How can a small helical protein grip a sheet of strands whose backbone hydrogen bonds are largely spoken for, and whose side chains range from oily to charged? That is the problem posed by this site on an outer membrane immunogenic protein from Sphingomonas.

The target sequence: MRIFAATALALMASATPALAQDATFQGPRIEAVGGWDNVKSDGVSASGFVYGGAAGYDLQRGNLVVGVDGEITGTTTKKTFDLGTVKGGRDFYAGARIGYVVAPATLLYGKVGYDNSRVIARSGQLRDAENLDGVRVGGGIEHSFGHYYGKVEYRYTNASQDVIRHQVLAGVGYRF

The starting minibinder, 63 residues long: ESLEEEAAELAEEILRRSGGSGEGVHVAAVVLSVVATFLDDGEDYDLAREILRAVRDFFRRRA

All structures and binding outcomes here are computer predictions, not measurements.

Q: Binder Val30 sits in helix 2, which lies across the target's strands. What does V30Q do?

A: It gives a poorer predicted binder than the start. Valine touches target Ile30, Glu31 and Ala32, whereas the glutamine variant has no reliable placement. A polar amide probably suits this mostly nonpolar patch badly.

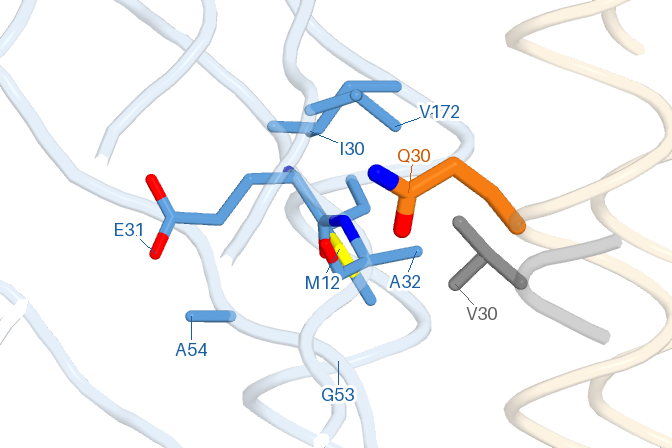
V30Q near target Ile30, Glu31 and Ala32, with the old side chain gray, the new one orange and target residues blue. These views use one predicted model apiece and draw its polar contacts as dashes; a bond that most other predictions lack is treated as absent in the text.

Q: What about E43K, in the loop after helix 2?

A: The change is computed to be unfavorable. Glutamate forms salt bridges with target Arg118 and Arg127. With lysine, no clear binding mode emerges, plausibly because like charges repel.

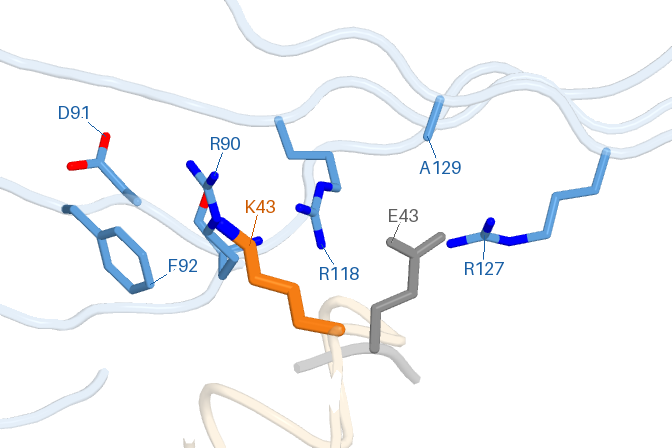
E43K, laid onto the earlier pose, near target Arg118 and Arg127.

Q: Next door, how does D44E fare?

A: Predicted binding is about the same, so the start remains the running best. Aspartate pairs with target Arg118, and the longer glutamate also reaches Arg90. Binder Phe58 gains contact with target Met12, yet these additions bring no clear benefit.

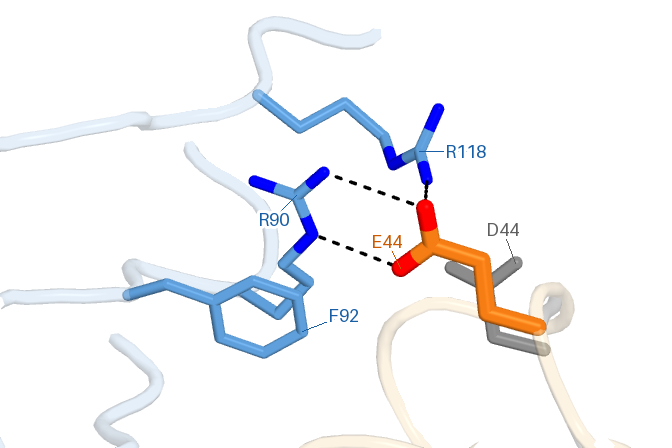
D44E with target Arg90, Phe92 and Arg118.

Q: What follows from L47K in helix 3?

A: A weaker binder is expected. Leucine rests against target Phe92, and the lysine variant's position is uncertain. An oily neighbor seems to suit that ring better than a charged one.

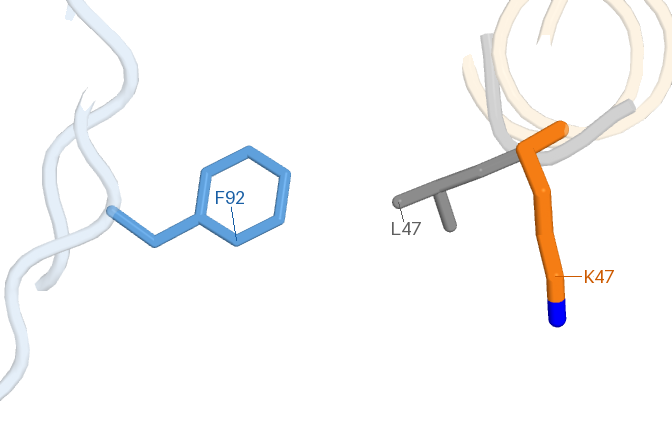
L47K, laid onto the earlier pose, beside target Phe92.

Q: D41E lengthens an acid at the end of helix 2. What happens?

A: The variant is a poorer predicted binder. Aspartate hydrogen-bonds to the backbone of target Arg90 and pairs with Arg118, while its own backbone bonds to Arg127. Glutamate yields no dependable complex, suggesting that this network needs the shorter reach.

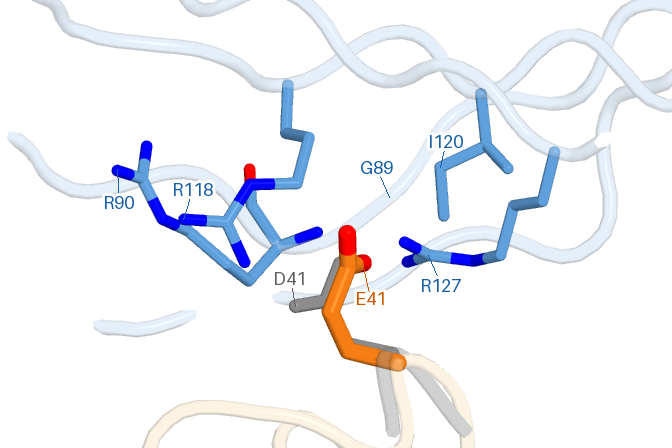
D41E, laid onto the earlier pose, among target Arg90, Arg118 and Arg127.

Q: Back in the loop, what does E43R do?

A: It is expected to weaken binding. Arginine replaces the acid that pairs with target Arg118 and Arg127, and the binder cannot be placed with confidence. As with lysine, charge reversal is the likely cause.

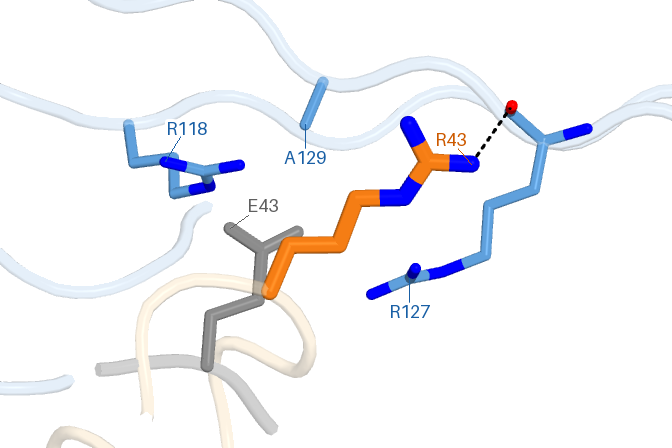
E43R with target Arg118, Arg127 and Ala129.

Q: And V30K, in helix 2?

A: This is computed to be unfavorable. Valine's fit against target Ile30 and Ala32 gives way to an unresolved arrangement. Burying lysine here, like burying glutamine, probably costs too much in lost hydration.

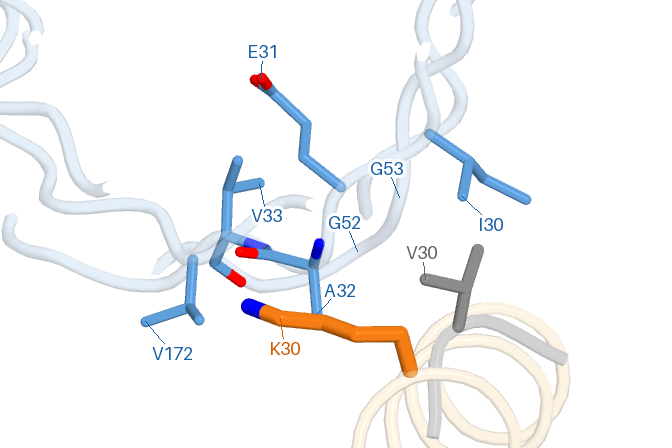
V30K, laid onto the earlier pose, near target Ile30 and Ala32.

Q: F38I trades a ring for a branched chain in helix 2. With what result?

A: A poorer predicted binder results. Phenylalanine touches target Ile72 and Phe92, while the isoleucine variant finds no convincing fit. Both are hydrophobic, so size or shape seems to matter.

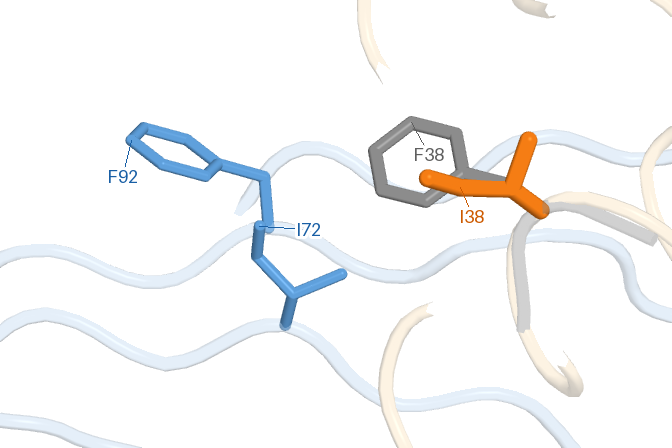
F38I beside target Ile72 and Phe92.

Q: How does D40E, further along that helix, compare?

A: The variant is expected to be a weaker binder. Aspartate makes a salt bridge with target Lys87. Glutamate keeps the charge but leaves the docking uncertain, so the contacts offer no clear explanation.

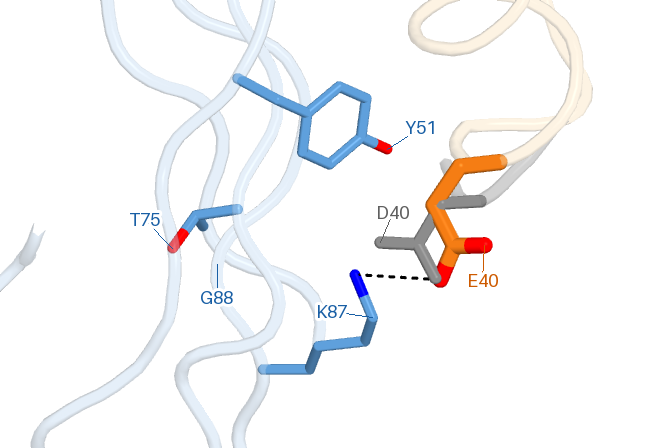
D40E near target Tyr51 and Lys87.

Q: What does R61L do at the end of helix 3?

A: Predicted binding is essentially unchanged. Neither side chain keeps a lasting contact with the target, which probably explains why. The start is still the running best.

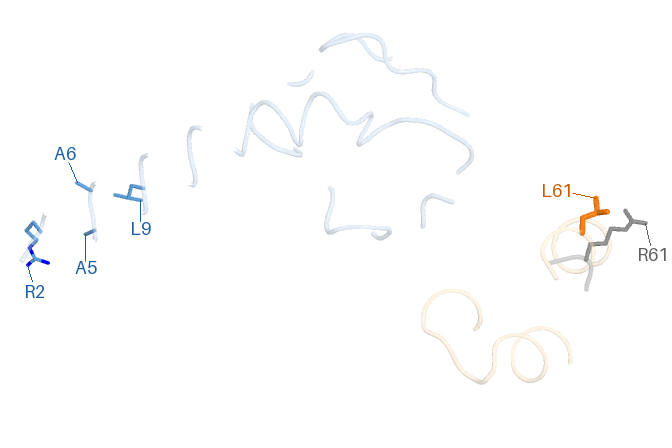
R61L with target Arg2, Ala5, Ala6 and Leu9.

Q: What comes of T37I in helix 2?

A: It gives a better predicted binder and becomes the running best. Threonine meets target Tyr51, Thr73 and Gly74, and isoleucine keeps these while adding Ile72 and Arg90. The extra nonpolar surface apparently outweighs contacts lost between binder Val30 and target Glu31, and between binder Ser33 and target Gly52.

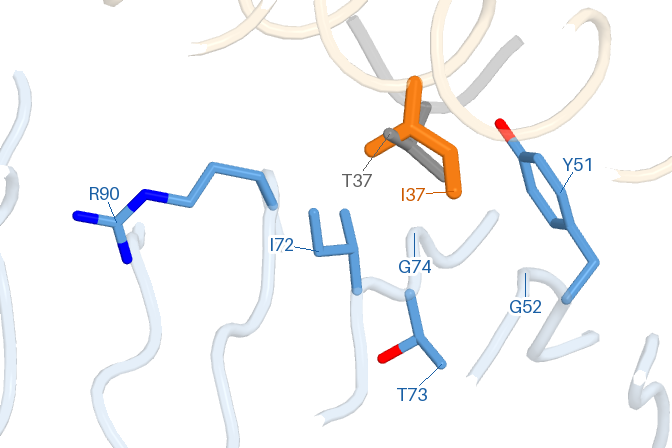
T37I among target Tyr51, Ile72, Thr73, Gly74 and Arg90.

Q: With T37I in place, what does H26L do earlier in the same helix?

A: The variant is expected to be a far stronger binder, and the change is kept. Histidine hydrogen-bonds to the backbone of target Ile30 and Val172 and touches Val172 and Gly173. Leucine gives up those bonds and lies against Val172, Gly173 and Tyr174. Perhaps the bonds fail to repay the cost of taking a polar ring out of water.

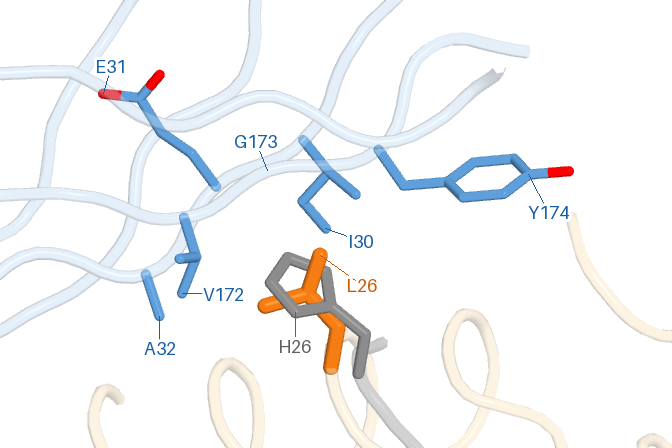
H26L near target Ile30, Val172, Gly173 and Tyr174.

Q: How does D44E fare on top of T37I/H26L?

A: Here it is computed to be unfavorable. Glutamate again pairs with target Arg90 as well as Arg118, and now touches Phe92 too. These contacts do not explain the decline, but a change that is neutral in one design need not be in another.

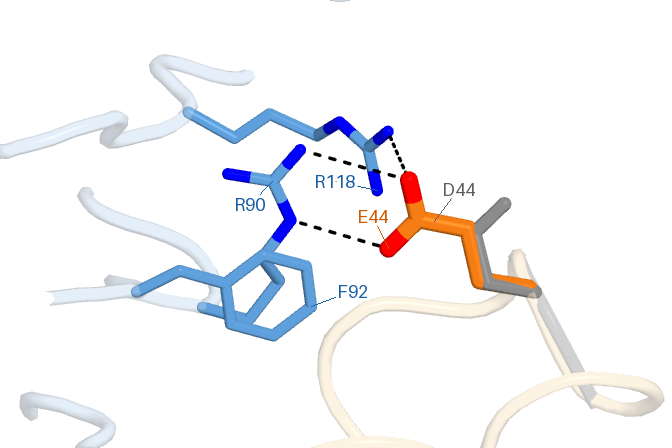
D44E near target Arg90, Phe92 and Arg118, with the old binder laid onto the new pose.

Q: And V30Q on this same running best?

A: It makes a poorer predicted binder. Glutamine exchanges valine's contacts with target Ile30 and Ala32 for contact with Glu31 and hydrogen bonds to the backbone of Glu31 and Ala54. Binder Val34 and Phe38 also lose target Ile72. The new bonds seem not to cover the lost packing.

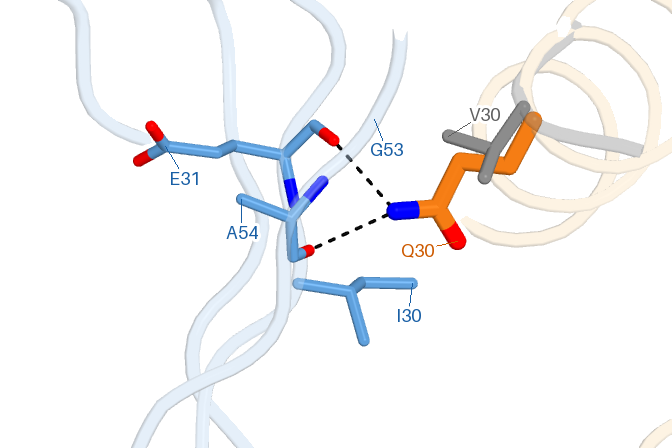
V30Q near target Ile30, Glu31 and Ala54, with the old binder laid onto the new pose.

Q: What happens when I37Q puts an amide at binder position 37?

A: A far weaker binder is expected. Isoleucine spans target Tyr51, Ile72, Thr73, Gly74 and Arg90, but the glutamine variant has no trustworthy placement. This suggests that isoleucine's advantage comes from nonpolar character more than length.

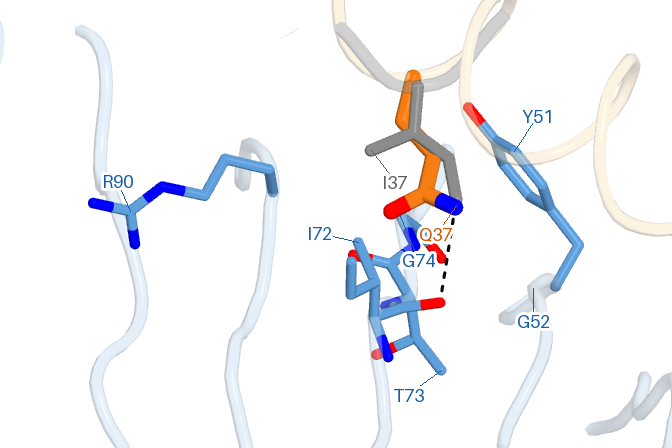
I37Q with target Tyr51, Ile72 and Arg90.

Q: And an acid there, I37D?

A: That is computed to be strongly unfavorable. No well-defined complex replaces isoleucine's contacts. Although target Arg90 is nearby, burying a charge beside target Tyr51 and Ile72 probably costs more than any attraction returns.

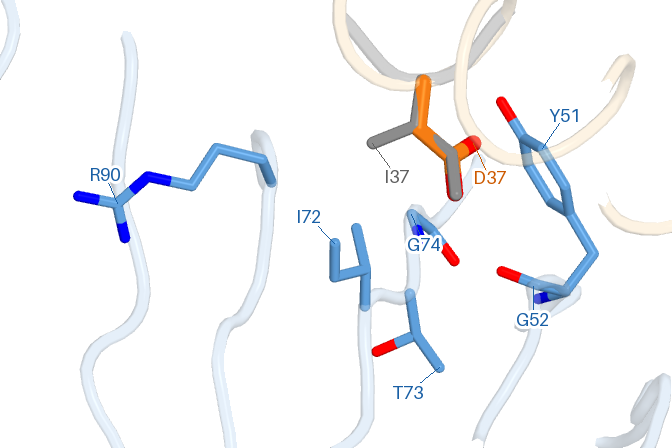
I37D, laid onto the earlier pose, near target Tyr51, Ile72 and Arg90.

Q: What does V27W, in helix 2, do to the running best?

A: It produces a better predicted binder and is carried forward. Valine touches target Ile30, and tryptophan's broad ring reaches Ala13 and Phe176 as well. The binder also shifts: its Leu26 trades target Val172 for Ile30, its Ser33 regains target Gly52, and its Glu23 loses target Phe176. Wider nonpolar coverage likely helps, though the shift may contribute.

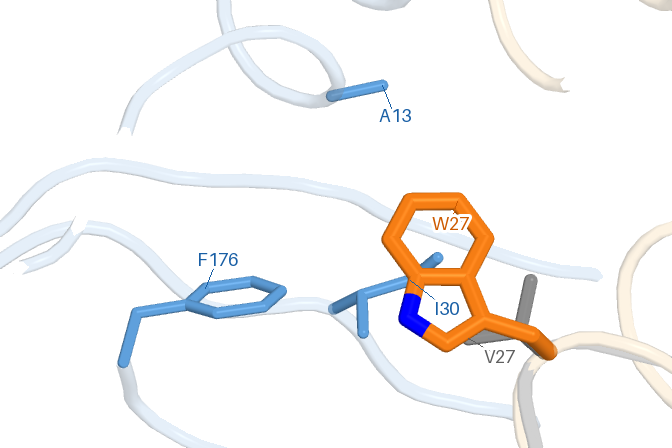
V27W with target Ala13, Ile30 and Phe176, and the old binder laid onto the new pose.

The best design overall carries H26L/V27W/T37I. It is a far better predicted binder than the start, and its interface is modelled with confidence.

Its sequence: ESLEEEAAELAEEILRRSGGSGEGVLWAAVVLSVVAIFLDDGEDYDLAREILRAVRDFFRRRA

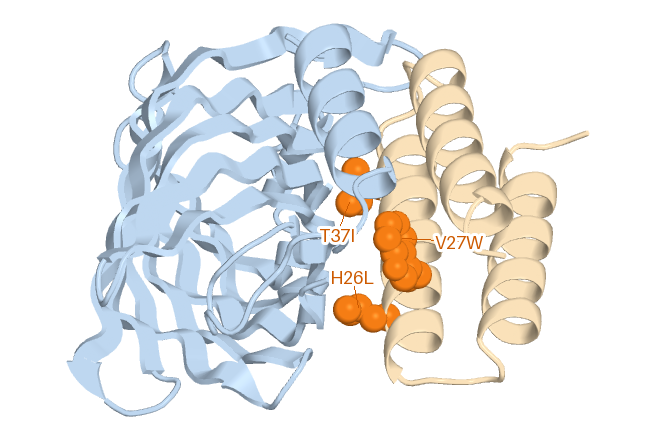
The whole final complex, with the target pale blue, the binder pale orange and the H26L/V27W/T37I side chains as orange spheres.

What, then, does this target want? The predictions favor a nonpolar face along binder helix 2: leucine at 26 against target Gly173 and Tyr174, a large aromatic at 27 beside target Ile30 and Phe176, valine at 30 over target Ala32, and isoleucine at 37 by target Tyr51 and Ile72. Binder Val34 also meets Ile72, while binder Phe38 and Leu47 cover target Phe92.

Beyond that face, they favor acids opposite target Lys87, Arg118 and Arg127: short aspartates at binder positions 40, 41 and 44, and glutamate at 43. They disfavor polar or charged replacements at 30 and 37, lysine at 47, isoleucine for the ring at 38, positive charge at 43, and longer acids at 40 and 41. Lengthening the acid at 44 is neutral at best, so an added salt bridge is not in itself a reason to expect stronger binding.